# Mutating a nanobody against a Maritimibacter phosphatase-like domain

The starting design was a 124-residue nanobody against the beta-lactamase hydrolase-like protein phosphatase-like domain-containing protein of Maritimibacter.

Target sequence, possibly a single domain: MHMNKLDDKVTVSPQIAVTDVAEIAAQGYTGLMCNRPDGEDPGQPTWAEIEAAAKEAGLKTYFLPVQSRPEAESAAEGFAAAMDENDQLFAYCRSGTRCQLIYQAAKARA

Starting design: DVQLVESGGGLVQPGGSLRLSCAASGFTFSTYPMSWFRQAPGKEREFIGAIQPKSGKTYYAVSEKGRFTISRDNSKNTLYLQMNSLRPEDTAVYYCAAANGVSVRLKFQREIYWGQGTLVTVSS

Modelled complex:
């Protein structure tokens, strides 16, 4: 897993596998945020599959898909709320870049 | 009080097998995600795998390469790690962990409980 810790609470990542969810939970993350719409790439795990694994692992789940980088502001409010609710938030999209832009937009609203 | 107590560690020859146990008390074992970690001398603690409470699905780190099997017996509040085809690189202290999400004052936190560990040494 190629993850990038943005601050003391927020980590962003490229697409995860369903099998990564248990490890994320075991490492101490409290929330799992998906910023990626279903169906972007062949073989992409669906949000439903990842959400089911995350809930059984005791993670709080958030689905705030953003289709492209210019649209990052659309998820900023929801991302900020998830940051406030979680001790350790793990967010993913295709490469992690949309997550990072959404995070920056969320921080600007503080 | 939550307690996790690992046992079954020891000295084993390369190619050998060991079964570790983790006895749990002080929480509702059947509802908790359980996992195994290890820490070799001078290295960071490494995730081995996890077993989910409801589905019983197991998830393993890629590095174990199919040599390890996690199971649980909810009637005995016990987590197991079966280790086969052991190598010197598997020498480490092995820990079990119980972790679940909790809500405290409108915040989601993770309660994580660790065992004290059991030493596995793989050497001729």
């Amino acid at each position: 897993m190629h993850m990038n810790k943005l601050d003391d609470k927020v980590t962003v990542s490229p697409q995860i596998a369903v099998t990564d969810v248990a490890e994320i939970a075991a490492q101490g993350y409290t929330g799992l945020m998906c910023n990626r719409p279903d169906g972007e790439d062949p073989g992409q795990p669906t949000w439903a599959e990842i959400e089911a694994a995350a809930k059984e692992a005791g993670l709080k789940t958030y689905f705030l898909p953003v289709q492209s980088r210019p649209e990052a502001e659309s998820a900023a409010e929801g991302f900020a709320a998830a940051m406030d609710e979680n001790d350790q938030l793990f967010a993913y999209c295709r490469s992690g870049t949309r997550c990072q832009l959404i995070y920056q937009a969320a921080k600007a609203r503080a | 009080d939550v307690q996790l107590v690992e046992s079954g560690g020891g000295l084993v020859q390369p190619g050998g097998s060991l079964r570790l146990s983790c006895a749990a008390s002080g929480f509702t074992f059947s509802t908790y995600p359980m996992s195994w970690f290890r820490q070799a001398p001078g290295k960071e603690r490494e995730f081995i795998g996890a077993i989910q409470p409801k589905s019983g699905k197991t998830y393993y780190a890629v590095s174990e390469k199919g040599r390890f099997t996690i199971s649980r017996d909810n009637s005995k509040n016990t987590l197991y790690l079966q280790m086969n085809s052991l190598r010197p690189e598997d020498t480490a202290v092995y820990y079990c962990a119980a972790a679940n999400g909790v809500s405290v004052r409108l915040k989601f936190q993770r309660e994580i409980y660790w065992g004290q560990g059991t030493l596995v040494t793989v050497s001729s």

All structures and binding effects here were computed, not measured. Numbering runs sequentially along each chain, without an antibody scheme.

The binder's framework residues F37 and F47 lay against a target helix around A26, with Y59 of CDR2 beside target T19 and A22. P33 of CDR1 and Q52, K54 and S55 of CDR2 met another target helix at E56 and A57. CDR3 reached the target's loops through K107, F108 and R110. Each mutant was made from, and compared with, the best design so far, called the working design.

## P53->F and R110->I

Binder P53 grazed target E56, while R110 hydrogen-bonded to the target backbone at A25, Y29, A57 and G58. This variant was predicted to be strongly affinity-lowering. No reliable pose emerged, so contacts could not show which mutation was responsible.

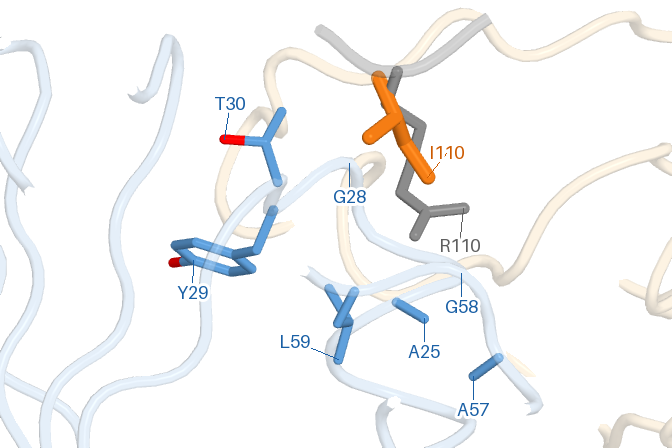
R110->I overlaid on the earlier pose near target A25, Y29, A57 and G58, with the old side chain gray, the new one orange and target residues blue. The close-ups each come from a single predicted structure, whose polar contacts are dashed; the text goes by what most predictions agree on, which may be fewer bonds.

## Q52->V and F108->Y

Binder Q52 rested on target E56 and A57. F108 lay against target K60, E85 and N86 and paired its backbone with E85 and D87. After these mutations, the binder was expected to bind about as before, and neither was kept. Y108 preserved the pairing and V52 still touched target E56, which may explain the tolerance.

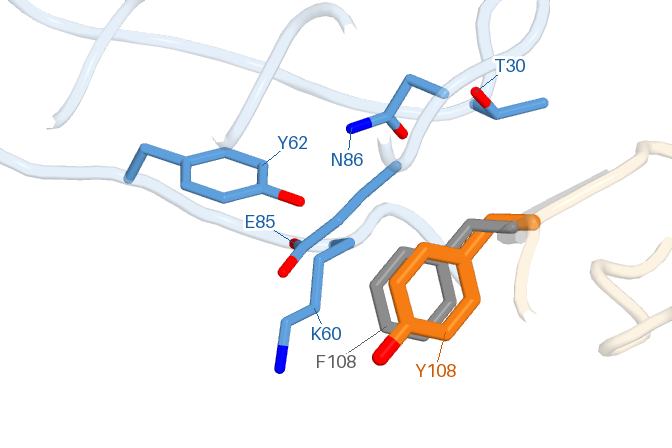
F108->Y beside target T30, K60, E85 and N86.

## G101->N and R110->H

Binder G101 had only a glancing contact with target G58, whose backbone R110 bonded. The prediction was that this pair greatly weakened binding. The mutant could not be placed with confidence, leaving the separate effects unknown.

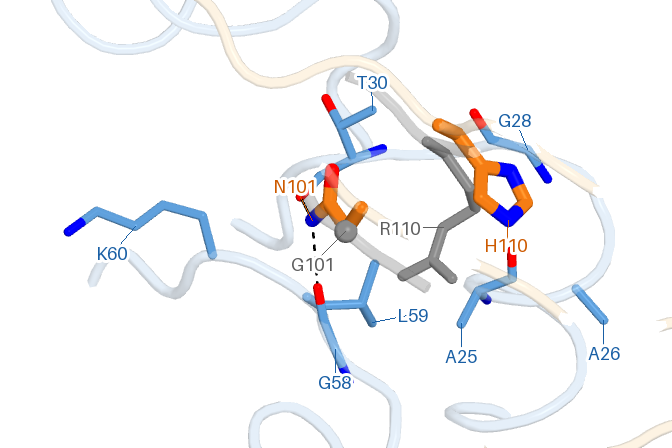
G101->N and R110->H near target A25, G28, T30 and G58.

## P33->L and Q52->L

Binder P33 and Q52 both touched target A57, and Q52 also met E56. For this variant, the modelled interface bound better, and it became the working design. L33 reached target A25 and A26, while L52 retained the glutamine's partners. Leucines plausibly suited this alanine-rich surface, where small methyl groups leave room for larger nonpolar neighbours, but neither mutation could be credited alone.

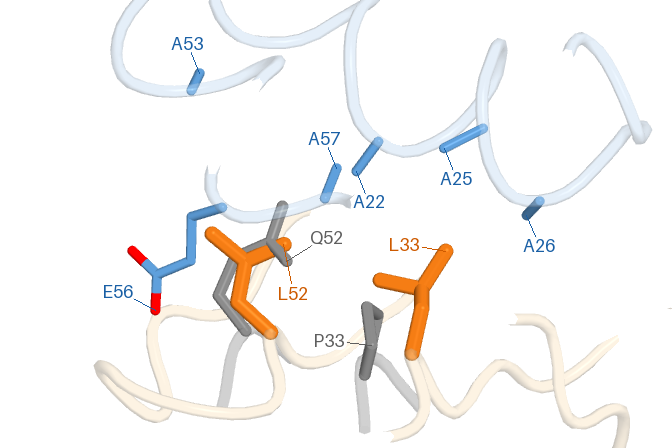
P33->L and Q52->L with target A25, A26, E56 and A57.

## L52->N and F108->R

Binder L52 covered target E56 and A57, and F108 now leaned on target T30, G58, L59 and K60. Predicted affinity turned out essentially unchanged, and the working design stood. N52 hydrogen-bonded to target E56. R108 formed a salt bridge with target D87 but approached the positive K9, so attraction and repulsion may have offset each other.

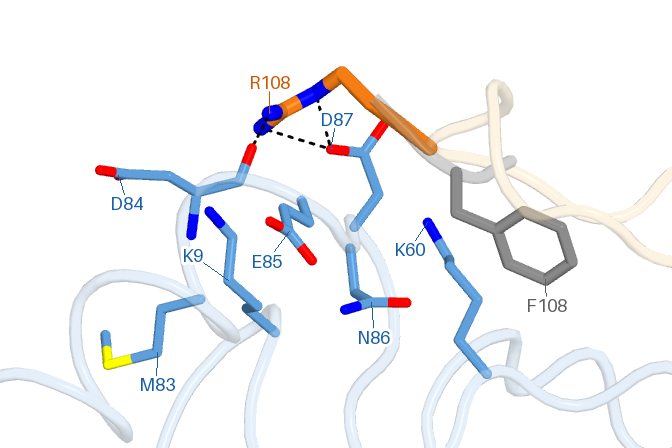
F108->R near target K9, D84 and D87.

## F108->W

Binder F108 combined side-chain packing around target T30 and K60 with backbone bonds to E85 and D87. With tryptophan there, binding was expected to persist largely unchanged, and the mutation was not adopted. W108 kept those interactions and bonded to the target backbone at T30 and G58, while binder K107 gained a salt bridge to target D87. New polar contacts may only repay the cost of displacing water.

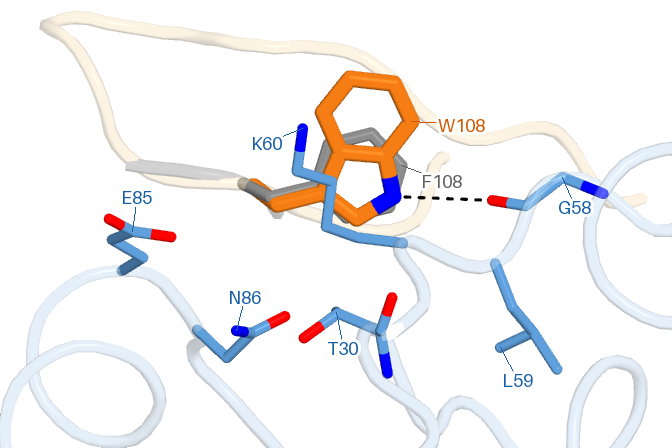
F108->W beside target T30, G58, K60 and E85.

## L52->V and R110->P

Binder L52 sat on target E56 and A57, while R110 supplemented its hydrogen bonds with packing against target A25 and G28. The variant was predicted to be roughly affinity-preserving and was not carried forward. P110 made no lasting contact, but the pose shifted, bringing binder L33 onto target A22 and binder R105 into a salt bridge with target D87. That rearrangement may have compensated for the arginine, which was evidently not indispensable.

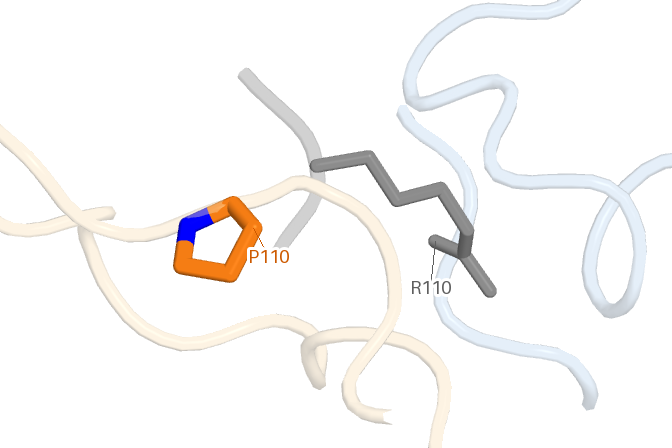
R110->P with the old binder overlaid on the new pose and no target residue near enough to draw.

## G101->N

Binder G101, lacking a side chain, scarcely reached target G58. After this mutation, the binder was predicted to bind tighter, and N101 joined the working design. Asparagine hydrogen-bonded to the target backbone at T30 and G58 and rested against T30. Its short amide probably matched these exposed loop groups. The same mutation had fared badly alongside R110->H in the starting design, a warning against judging a mutation from a pair.

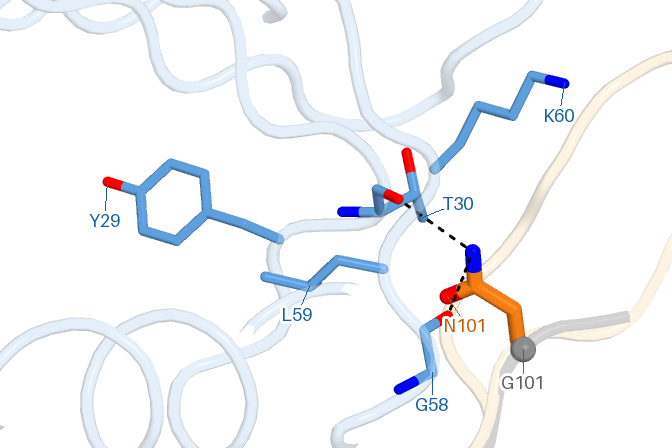
G101->N with target Y29, T30 and G58.

## S35->F and N101->H

Binder S35 brushed target A26, and N101 bridged target T30 and G58. The expectation was that these mutations weakened binding sharply. F35 reached target A26, but binder L33 lost its contacts with target A25 and A26, and H101 lacked the asparagine's hydrogen bonds. Crowding by the phenyl ring, loss of the bridge, or both could have been responsible.

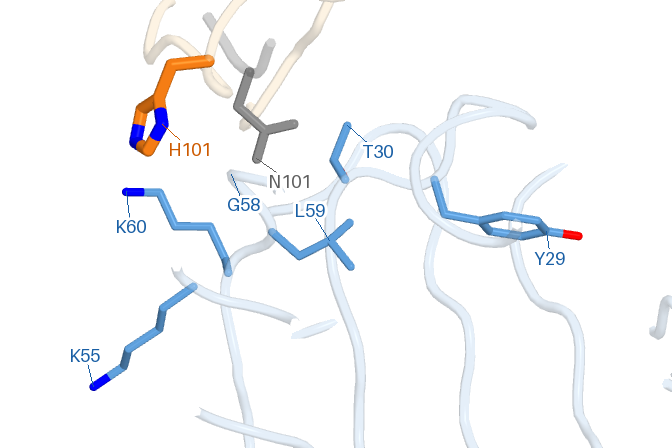
N101->H near target T30, G58 and K60.

## F108->H

Binder F108 lay against target T30, K60 and E85. For the histidine variant, the computed interface bound worse. H108 retained packing only with target E85 and backbone pairing only with D87, while binder N101 lost hold of target T30. The smaller, more polar ring probably covered this patch poorly, without the salt bridge that arginine had offered in exchange.

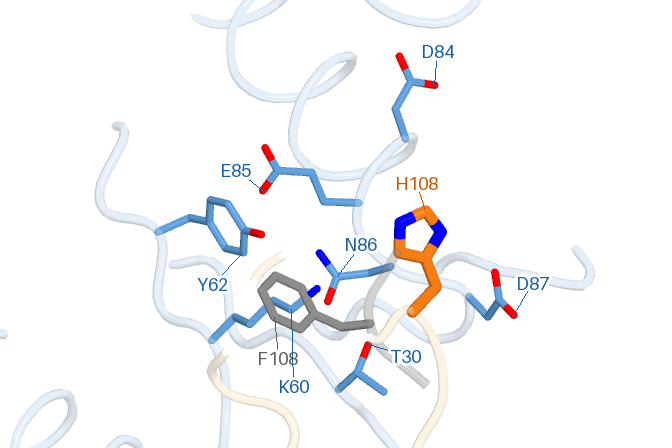
F108->H beside target T30, K60, E85 and D87.

## L33->F and A99->I

Binder L33 contacted target A25 and A26, while A99 only skimmed A25. Modelled affinity following these mutations turned out lower. F33 spread onto target A22 and A57, and I99 met target A26, yet binder N101 again separated from target T30. The added bulk may have bought helix packing at the expense of the CDR3 fit.

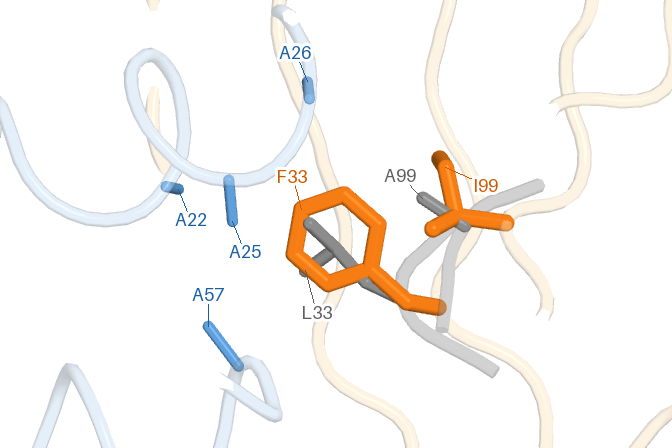
L33->F and A99->I with target A22, A25, A26 and A57.

## L33->K and K54->T

Binder L33 faced target A25 and A26, and K54 held target E56 through packing and a backbone hydrogen bond. With both mutations applied, binding was expected to weaken severely. No dependable pose was available to explain this, although burying a lysine's charge against alanines would generally be costly.

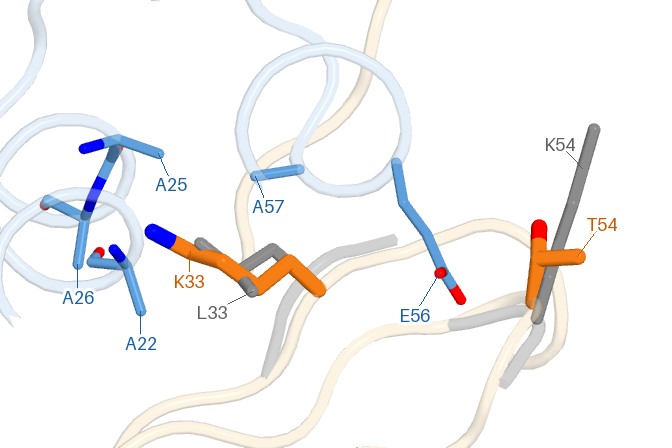
L33->K and K54->T overlaid on the earlier pose near target A25, A26 and E56.

## S35->I and F108->I

Binder S35 hardly met target A26, while F108 covered target T30, K60 and E85. This variant was predicted to be affinity-enhancing and became the working design. I35 settled against target A26, I108 preserved the ring's packing partners and backbone pairing, and binder K107 bonded to the backbone of target D84. Better nonpolar filling near target A26 was a plausible cause, although binder L33 gave up that contact and neither mutation was tested alone.

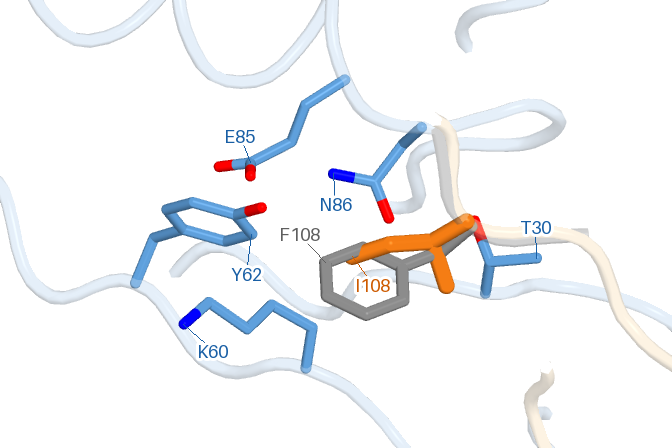
F108->I beside target T30, K60 and E85.

## S55->N and N101->Y

Binder S55 hydrogen-bonded to target E56, and N101 to the target backbone at T30 and G58. After these mutations, the binder was predicted to bind far more loosely. Both replacements made only marginal contact, and binder P53 and K54 also lost target E56. The larger side chains probably could not reproduce the close geometry of the original bonds.

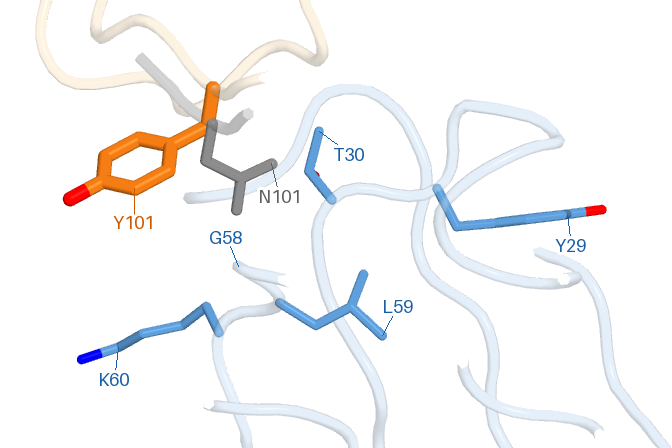
N101->Y near target T30, G58 and K60.

## L33->Y and I108->Y

Binder L33 now touched target A25 and A57, and I108 touched target T30, K60 and E85. The prediction was that the tyrosines weakened binding. Y33 added packing against target A22 and A26 and a bond to the A22 backbone, while Y108 kept the isoleucine's partners. Binder K107 lost its bond to target D84, but the contacts offered no clear explanation overall.

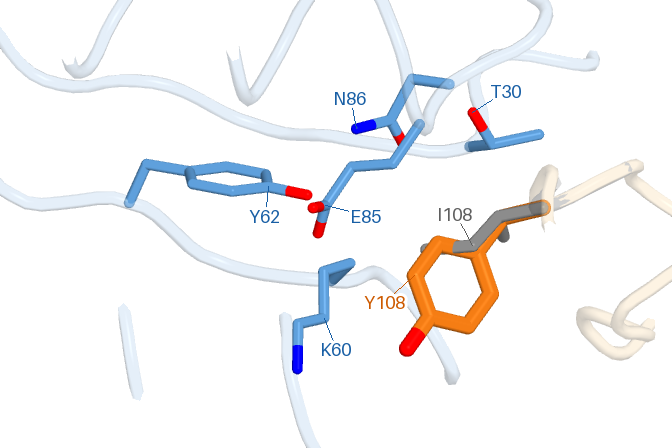
I108->Y with target T30, K60 and E85.

## S55->K and L106->H

Binder S55 bonded to target E56, whereas L106 lay at the fringe of target E85. For this variant, the modelled interface bound much worse. H106 remained peripheral, K55 found no stable partner, and binder P53 and K54 let go of target E56. Disruption of CDR2 seemed the likelier cause, and a lysine near a glutamate had not guaranteed a salt bridge.

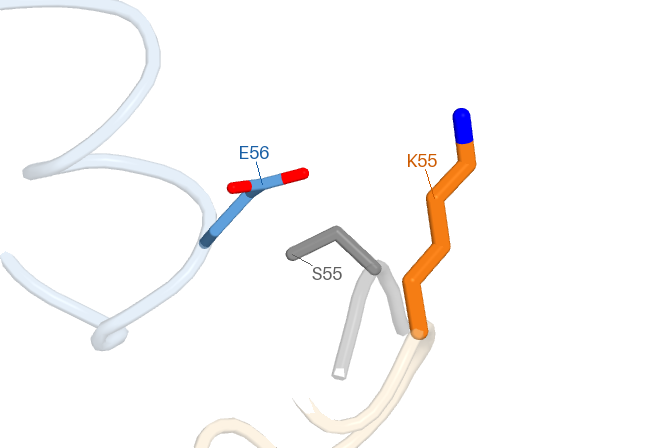
S55->K and target E56.

## L52->K and A99->D

Binder L52 rested on target E56 and A57, and A99 lightly touched target A25. Computed affinity turned out far lower. Without a trustworthy pose the cause remained uncertain, though both mutations put charges near a largely nonpolar surface.

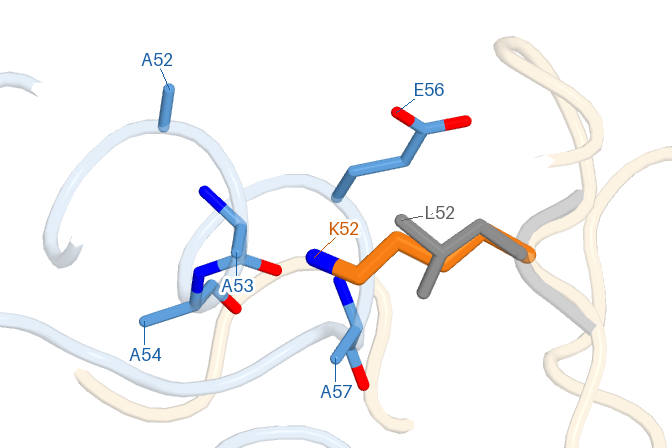
L52->K overlaid on the earlier pose near target A53, E56 and A57.

## S55->K and N101->Y

Binder S55 tied CDR2 to target E56, and N101 tied CDR3 to target T30 and G58. When both were replaced, binding was expected to weaken greatly. K55 had no persistent contact, its CDR2 neighbours lost target E56, and Y101 merely grazed target G58. These losses echoed the earlier mutants and suggested that both sites suited short polar side chains.

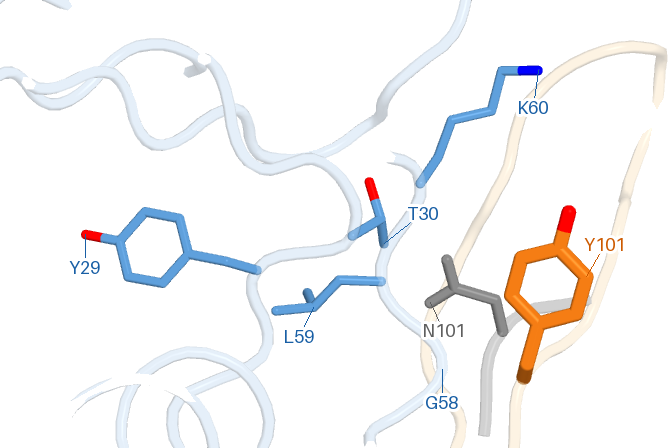
N101->Y beside target Y29, T30 and G58.

## The final design and what the target favors

The best design of the series carried P33->L, S35->I, Q52->L, G101->N and F108->I. It was predicted to bind far better than the start, with a confidently modelled interface.

Final design: DVQLVESGGGLVQPGGSLRLSCAASGFTFSTYLMIWFRQAPGKEREFIGAILPKSGKTYYAVSEKGRFTISRDNSKNTLYLQMNSLRPEDTAVYYCAAANNVSVRLKIQREIYWGQGTLVTVSS

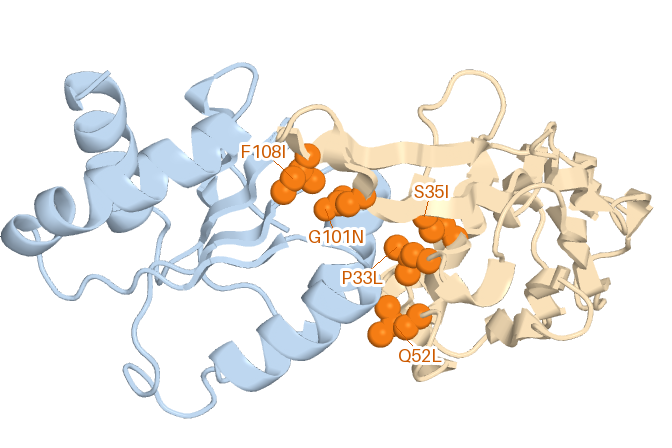
The whole final complex, with the target pale blue, the binder pale orange and side chains that differ from the start as orange spheres.

The predictions favored medium-sized aliphatic side chains at binder positions 33, 35 and 52, covering target A25, A26 and A57 alongside the binder's existing F37, F47 and Y59. Around that patch they favored short polar residues: S55 for target E56, and N101 for the target backbone at T30 and G58. Only N101 had its benefit isolated by a single mutation.

Binder position 108 accepted several side chains, with isoleucine in the best design covering target T30 and K60 and pairing its backbone with E85 and D87. R110 supported this pose through bonds to the target backbone, although a proline mutant fared comparably in a shifted pose.

The predictions disfavored histidine at binder position 108. On the less direct evidence of paired mutations, they also argued against aromatic rings at 33, 35 and 101, charges at 33, 52 and 99, larger residues at 55, and isoleucine or histidine at 110. Overall, they favored filling the space over the target's alanines while leaving the surrounding hydrogen bonds intact.